# Designing a nanobody against an iron-sulfur cluster assembly protein

The target is an iron-sulfur cluster assembly accessory protein from Clostridia, or possibly one domain of it. Its site consists of strands and neighboring loops that mix aromatic and charged side chains.

Target sequence: MEFTFDEKAKNALNELIENSSEEYVRIKVFYGCGRPAYDLYPDFKSDEDEEVIISGIKFVVNKKDVRACNKLEIKYDKEVFNKGFYIRDLD

Starting nanobody: QVQLVESGGGLVQAEGSLRLSCLVSGDWIGVHVMGWYRQAPGKQREFVARIDDEGNIRYADSVRGRFTISKDNSKKTLYLQMGSLQPEDTAVYYCRLIGFAIYWGQGTQVTVSS

Predicted starting complex, target first:
Amino acid sequence: MEFTFDEKAKNALNELIENSSEEYVRIKVFYGCGRPAYDLYPDFKSDEDEEVIISGIKFVVNKKDVRACNKLEIKYDKEVFNKGFYIRDLD
Amino acid sequence: QVQLVESGGGLVQAEGSLRLSCLVSGDWIGVHVMGWYRQAPGKQREFVARIDDEGNIRYADSVRGRFTISKDNSKKTLYLQMGSLQPEDTAVYYCRLIGFAIYWGQGTQVTVSS
Repeated sequence: MEFTFDEKAKNALNELIENSSEEYVRIKVFYGCGRPAYDLYPDFKSDEDEEVIISGIKFVVNKKDVRACNKLEIKYDKEVFNKGFYIRDLD
Repeated sequence: QVQLVESGGGLVQAEGSLRLSCLVSGDWIGVHVMGWYRQAPGKQREFVARIDDEGNIRYADSVRGRFTISKDNSKKTLYLQMGSLQPEDTAVYYCRLIGFAIYWGQGTQVTVSS
């Protein structure tokens, strides 16, 4: 799993999990007709998760979803919905 | 827009019980996680319990075995059943909903007297 994000997105991700008991950024995958969609939020790690640490940020993805998370770009813009984050599949 | 309204707080004696409710108004679709947090005077807000859209539940160690989180999707309501209450449980309790945004309620005061 390779996640890319610029300094703006890194700062926003750190702020999202700062002072949080959850400690992890969960990548949630939605399946429908066509390509997967993604969201992210603070969460705990479980035994059903695969962890990756990128630029000091801890991410968790459910093991069933790891194949859908091969290459993701995470961007942040405070004017955008979804907590200001949006995720693009680069694969 | 989503709004969260907590209720059920109050004054209770030690070893007593309370049930908190969090009514969700607005979009219920796309909810990932709902949970309860609390903040005692002079302390940081702390995690209490959460339930996700698959029914997986997590509790803070300090409340495990005493508190039960549940939800009723038909009533758009999150619950926290609090038993065996102690003075250390005194706090403002907040409902949190994670969907397309993160929403917080205004909080409900729980006071446990010795």

Numbering runs sequentially along each chain, without an antibody scheme. All structures and binding outcomes here are computed predictions, not measurements. Each candidate carries mutations in the nanobody and is compared with the template, the best design so far.

## The loops facing the target's strands and Lys83

The first candidate combines V33H, R58Y and F100Y. In the starting template, Val33 packs against target Tyr41, Arg58 rests on target Phe44, and Phe100 shares a backbone hydrogen bond with target Lys83. Once these mutations are made, the binder is predicted to grip more loosely. His33 adds a hydrogen bond to the target's Pro42 backbone, but Tyr100 trades its bond for packing on target Phe81, and Glu54 loses a salt bridge to target Lys64. The losses may outweigh the gains.

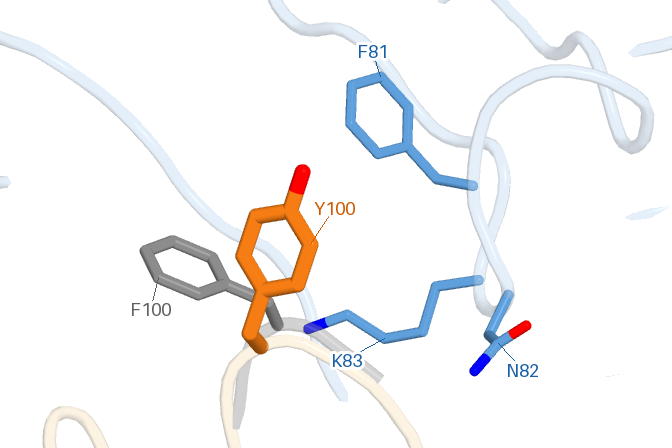
F100Y near target Phe81, Asn82 and Lys83, with the old side chain gray, the new one orange and target residues blue. Here and below, any dashes link polar atoms that lie close in one sampled model; the text goes by what most predictions agree on, which may be fewer bonds.

Next come H32Q and R50K. His32 packs on target Phe30, Asp39 and Tyr41 and hydrogen-bonds to Asp39, while Arg50 pairs with target Asp43. The binder bearing both is expected to engage less tightly than the template. Lys50 reaches both Glu22 and Asp43 of the target, but Gln32, though still hydrogen-bonded, packs only on Phe30. A flat ring may suit this aromatic patch better.

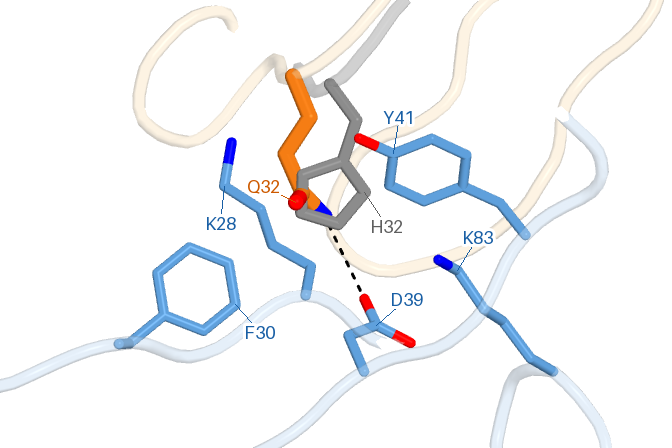
H32Q among target Lys28, Phe30, Asp39 and Tyr41.

H32K and F100T replace the same histidine and the phenylalanine bonded to target Lys83. This variant is predicted to leave the binder far less able to bind. No reliable pose emerges, so the cause is uncertain, although both mutations remove rings.

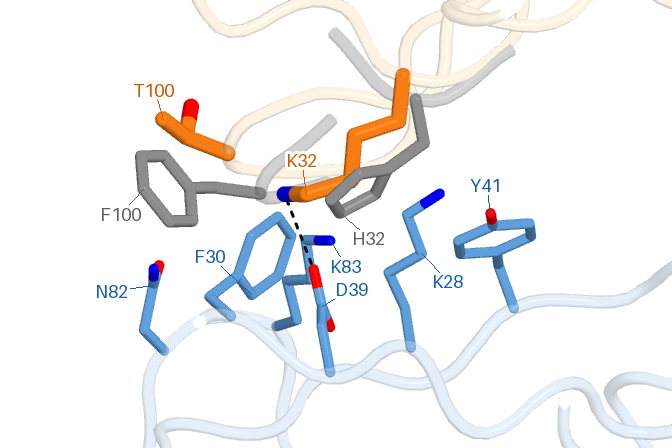
H32K and F100T near target Phe30, Asp39, Tyr41 and Lys83.

D53N, G99L and F100I alter Asp53, which pairs with target Lys28, and both CDR3 residues whose backbones bond to target Lys83. If they are introduced, modelled binding weakens greatly. The complex has no dependable structure; lost charge and a crowded loop are both possible causes.

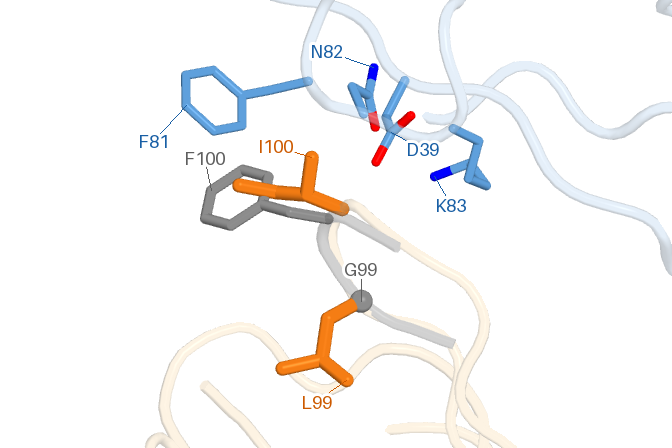
F100I and G99L overlaid on the template's pose, near target Asp39, Phe81, Asn82 and Lys83.

H32E and I98F change two residues that touch target Tyr41, with Ile98 also meeting target Pro42. The computed result is much weaker binding, again without a settled pose. Glutamate could repel target Asp39, or phenylalanine could overfill the isoleucine's space.

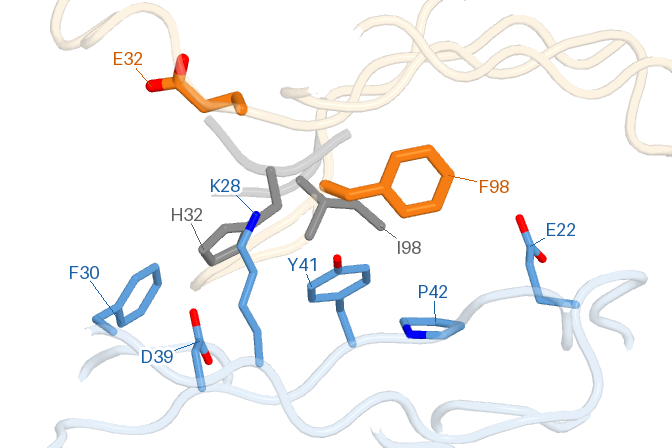
H32E and I98F overlaid on the template's pose, near target Phe30, Asp39, Tyr41 and Pro42.

H32W enlarges the ring beside target Asp39, and I102F replaces a side chain resting on target Lys83. Incorporating them is expected to reduce affinity. Phe102 extends its contacts to target Leu16, Tyr41 and Pro42, while Trp32 keeps the histidine's packing but lacks its hydrogen bond. Extra hydrophobic contact may not make up for that polar link.

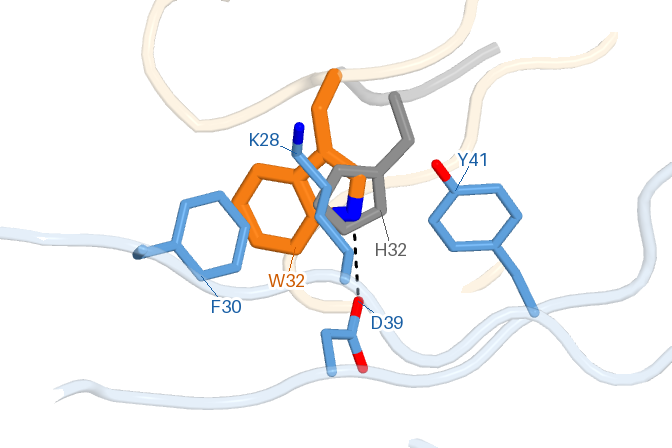
H32W among target Lys28, Phe30, Asp39 and Tyr41.

H32F, R96N and G99W replace the histidine, an arginine paired with target Glu22, and the glycine bonded to target Lys83. With these in place, the predicted grip is looser than the template's. The nanobody shifts, Trp99 settles on target Phe30, and neither Phe32 nor Asn96 holds a steady contact. Losing several polar anchors probably allows the movement.

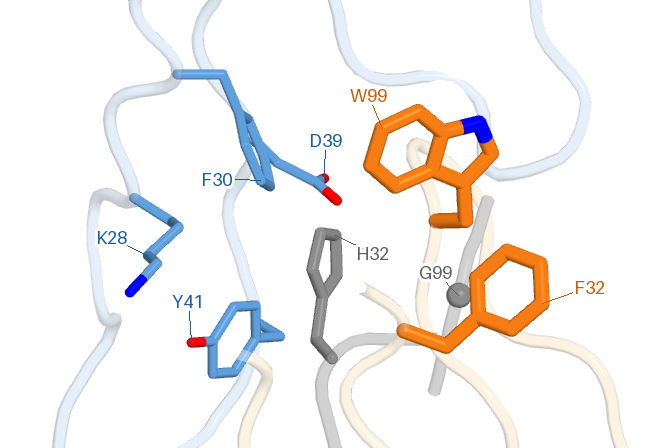
H32F and G99W near target Lys28, Phe30, Asp39 and Tyr41.

G99Q and I102W enlarge two residues that meet target Lys83. The binder bearing them is modelled to engage far less tightly. No trustworthy pose is available to explain this, though added bulk may disturb CDR3.

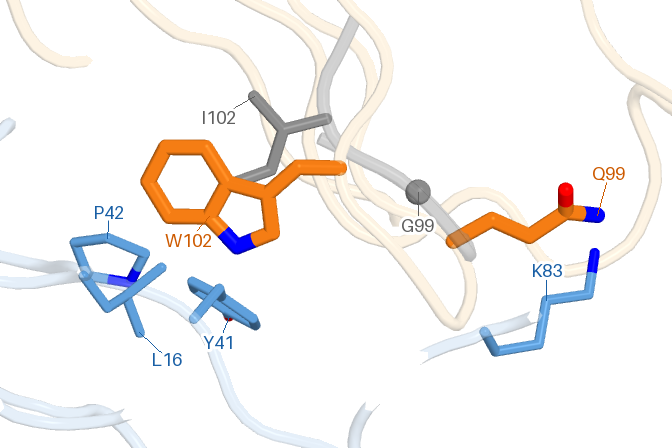
I102W and G99Q near target Leu16, Tyr41, Pro42 and Lys83.

## The CDR1 periphery and the CDR2 edge

G30V and M34L change CDR1 residues with no steady target contact. This variant is predicted to bind better, and it becomes the template. Neither new residue contacts the target steadily, although Arg50 now packs on target Phe44. The effect may be indirect, through the shape or stiffness of CDR1.

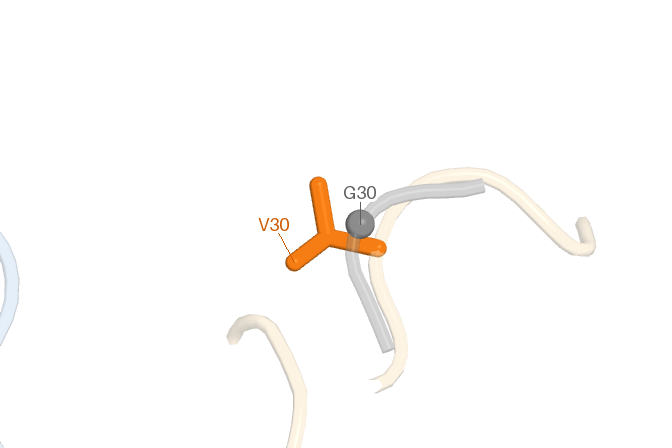
G30V, with no target residue close enough to be drawn.

The next candidate carries I29F, N56R and R58N. Ile29 and Asn56 have no stable target partners, while Arg58 now both packs on target Phe44 and bonds to the target's Lys45 backbone. If these mutations are introduced, computed binding stays about the same, so the template stands. Arg56 pairs with target Asp43 and hydrogen-bonds to target Ser46, but approaches the like charge of target Arg26. Asn58 keeps only the packing, and Phe29 has no steady contact. Gains and costs may cancel.

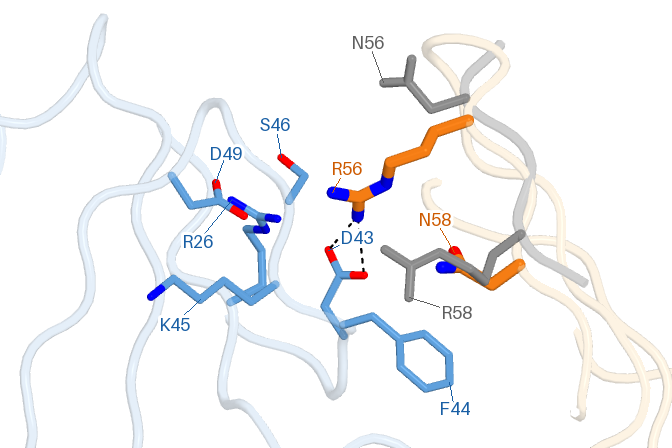
N56R and R58N near target Arg26, Asp43, Phe44, Lys45 and Ser46.

V33F and I98V resize two residues on target Tyr41, while D53K reverses the charge facing target Lys28. The calculation gives much weaker binding. Both Tyr41 contacts persist, but Lys53 has no partner and Glu54 loses its salt bridge to target Lys64. Charge reversal is a plausible cause, though it is not tested alone.

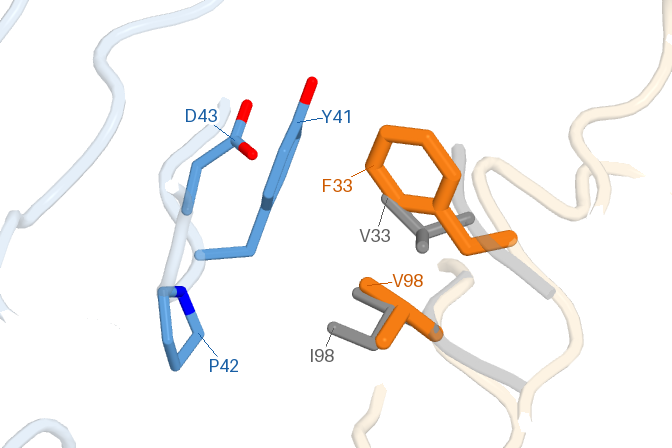
V33F and I98V beside target Tyr41, Pro42 and Asp43.

N56R and R58N return with A101G, replacing the unengaged Asn56, the arginine on target Phe44, and an alanine that grazes target Lys83. Incorporating them is predicted to boost affinity, and all three enter the template. The CDR2 contacts match those of the earlier I29F combination, and in both Arg50 gains a salt bridge to target Glu22 and a bond to the target's Pro42 backbone. Gly101 only brushes target Asn82 and Lys83. Either glycine helps CDR3 settle or Phe29 was masking a benefit; the contacts cannot say which.

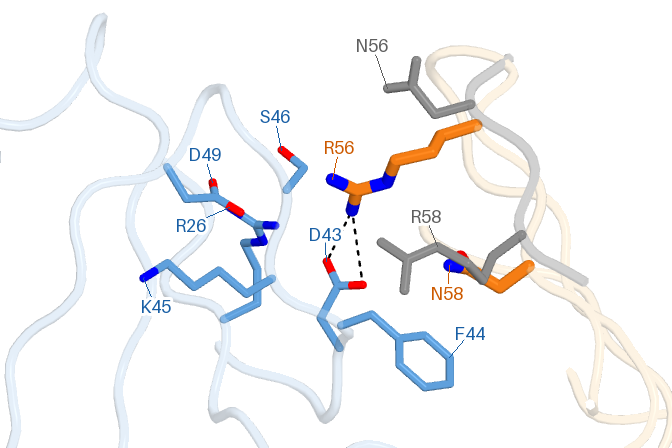
N56R and R58N beside target Arg26, Asp43, Phe44, Ser46 and Asp49.

## The charged contacts and CDR3

D53P removes the partner of target Lys28, and F100D replaces a ring that now only skims target Asp39 and Lys83. Once both are made, the binder is expected to grip far more loosely. Pro53 has no steady contact, and although Asp100 packs on Lys83, Gly99 and Ile102 lose their hold on that lysine. Two separate anchors appear to suffer together.

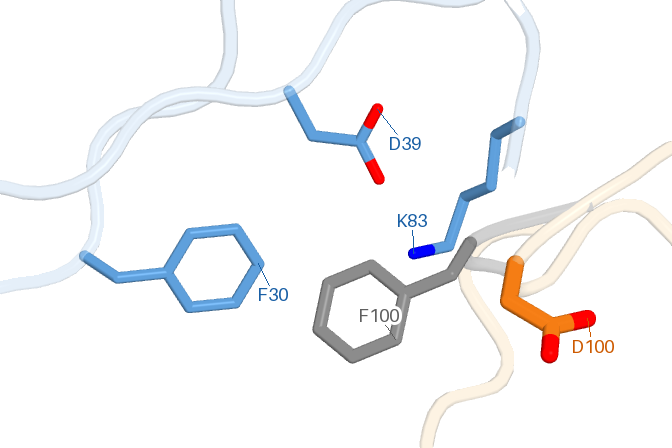
F100D near target Phe30, Asp39 and Lys83.

N58F and R96K alter the asparagine on target Phe44 and the arginine paired with target Glu22. The binder bearing them is predicted to engage less tightly. Phe58 preserves the packing and new salt bridges form elsewhere, but Lys96 loses Glu22. Positive charge alone may be insufficient without arginine's reach and broad hydrogen-bonding group.

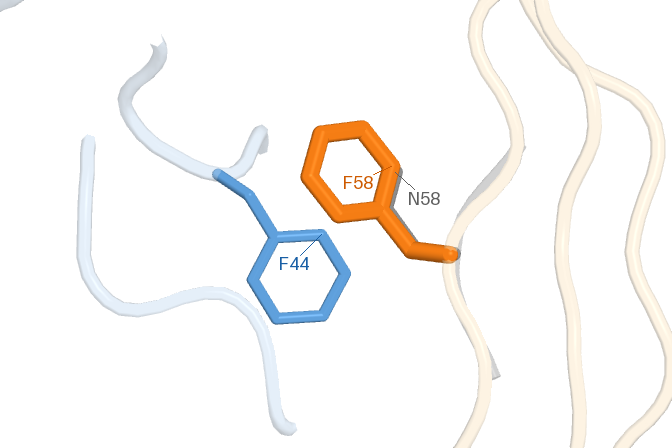
N58F beside target Phe44.

N58M, R96N and G99K change residues touching target Phe44, Glu22 and Lys83, respectively. In the model, this variant is far less able to bind. Met58 stays on Phe44, but Asn96 and Lys99 lack steady partners, and Ile102 leaves Lys83. The weakened CDR3 attachment is the likely reason.

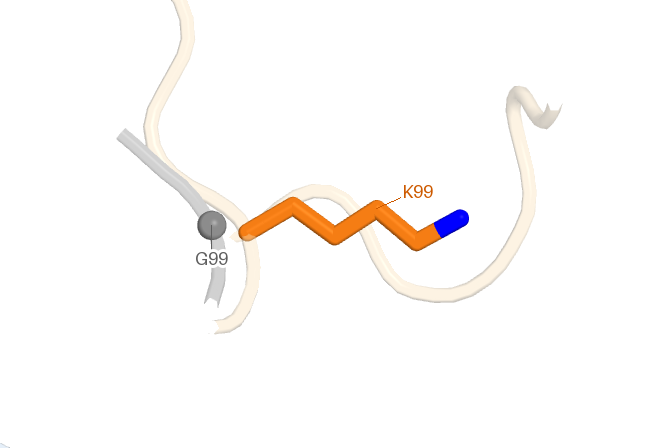
G99K, with no target residue near enough to appear.

R96I, F100L and I102L replace the partner of target Glu22 and two residues beside target Lys83. If they are introduced, predicted binding weakens sharply. Ile96 cannot form a salt bridge, and both leucines make only glancing contact. Hydrophobicity apparently does not substitute for charge and fit.

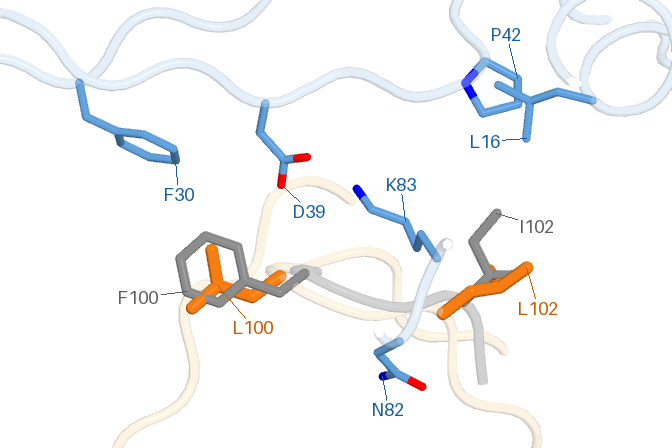
F100L and I102L near target Phe30, Asp39, Asn82 and Lys83.

## CDR1 beside target Tyr41

I29F enlarges a residue with no steady target contact, and V33A trims the valine on target Tyr41. The computed outcome is much weaker binding. Without a credible pose, the contacts offer no explanation.

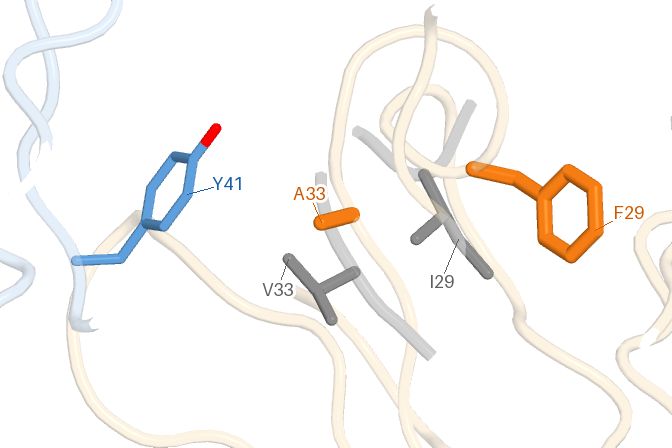
V33A and I29F, with target Tyr41.

V33K and F100N put polar side chains in place of that valine and the ring skimming target Asp39 and Lys83. Incorporating them is expected to reduce affinity greatly. The pose is again uncertain; lysine may be poorly accommodated beside target Tyr41, or CDR3 may need its phenylalanine.

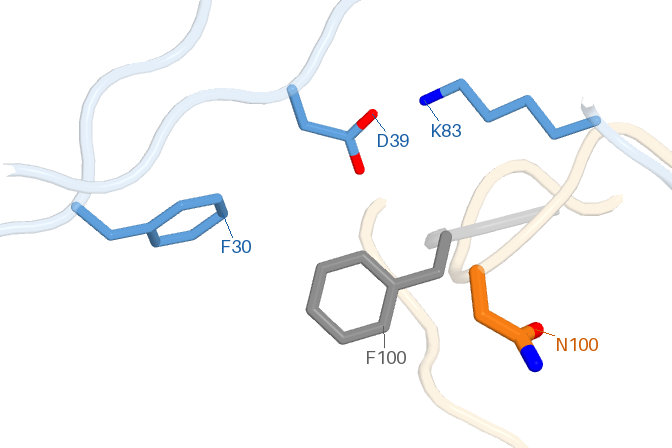
F100N near target Phe30, Asp39 and Lys83.

W28I replaces a tryptophan with no lasting target contact, and V33A again shortens the side chain on target Tyr41. Once these are made, the binder is predicted to grip more tightly, and this candidate becomes the template. Neither new residue holds a steady contact, so the gain may come from CDR1 conformation. Alanine is evidently tolerated at position 33, suggesting that the earlier loss involved Phe29 or the absence of Ile28.

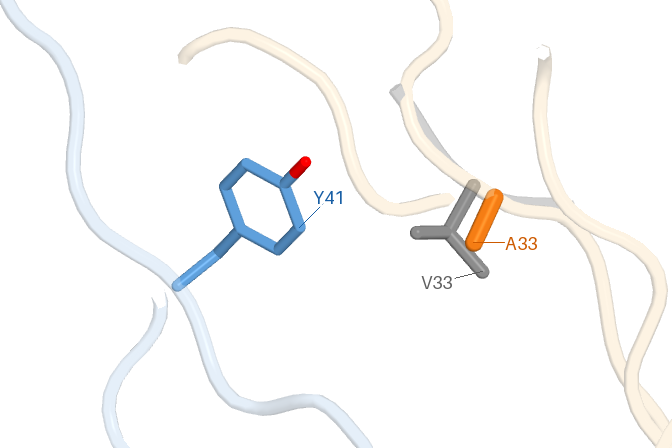
V33A beside target Tyr41.

## The assembled interface

This last template is the best design overall, with a confidently modelled interface and far stronger predicted binding than the start. It carries W28I, G30V, V33A, M34L, N56R, R58N and A101G.

Final nanobody: QVQLVESGGGLVQAEGSLRLSCLVSGDIIVVHALGWYRQAPGKQREFVARIDDEGRINYADSVRGRFTISKDNSKKTLYLQMGSLQPEDTAVYYCRLIGFGIYWGQGTQVTVSS

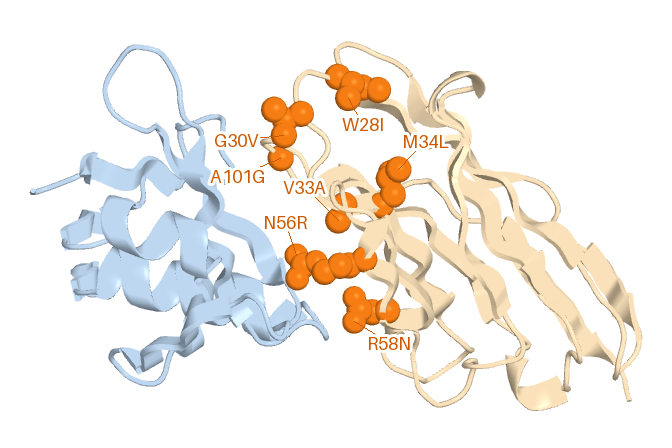
The final complex, with the target pale blue, the binder pale orange and the side chains that differ from the start as orange spheres.

Because mutations always come in groups, preferences at single positions remain inferences. The predictions favor charge complementarity across the site: binder Arg50 and Arg96 at target Glu22, Arg50 also at target Asp43, and binder Asp53 and Glu54 at target Lys28. In CDR2 they also favor Arg56, which hydrogen-bonds to target Ser46, paired with Asn58 on target Phe44.

The target's aromatic patch appears to suit binder His32, which packs on Phe30 and Tyr41 while hydrogen-bonding to Asp39, with binder Ile98 also on Tyr41. Around target Lys83, the predictions favor backbone bonds from Gly99 and Phe100 and packing by Ile102, with glycine at position 101. Away from direct contact, CDR1 does best with aliphatic residues at 28, 29, 30 and 34 and a small one at 33.

The changes to avoid, on these predictions, are replacing His32 or Phe100, removing the charged side chains at 53 or 96, adding a side chain at 99, and putting larger rings at 98 or 102.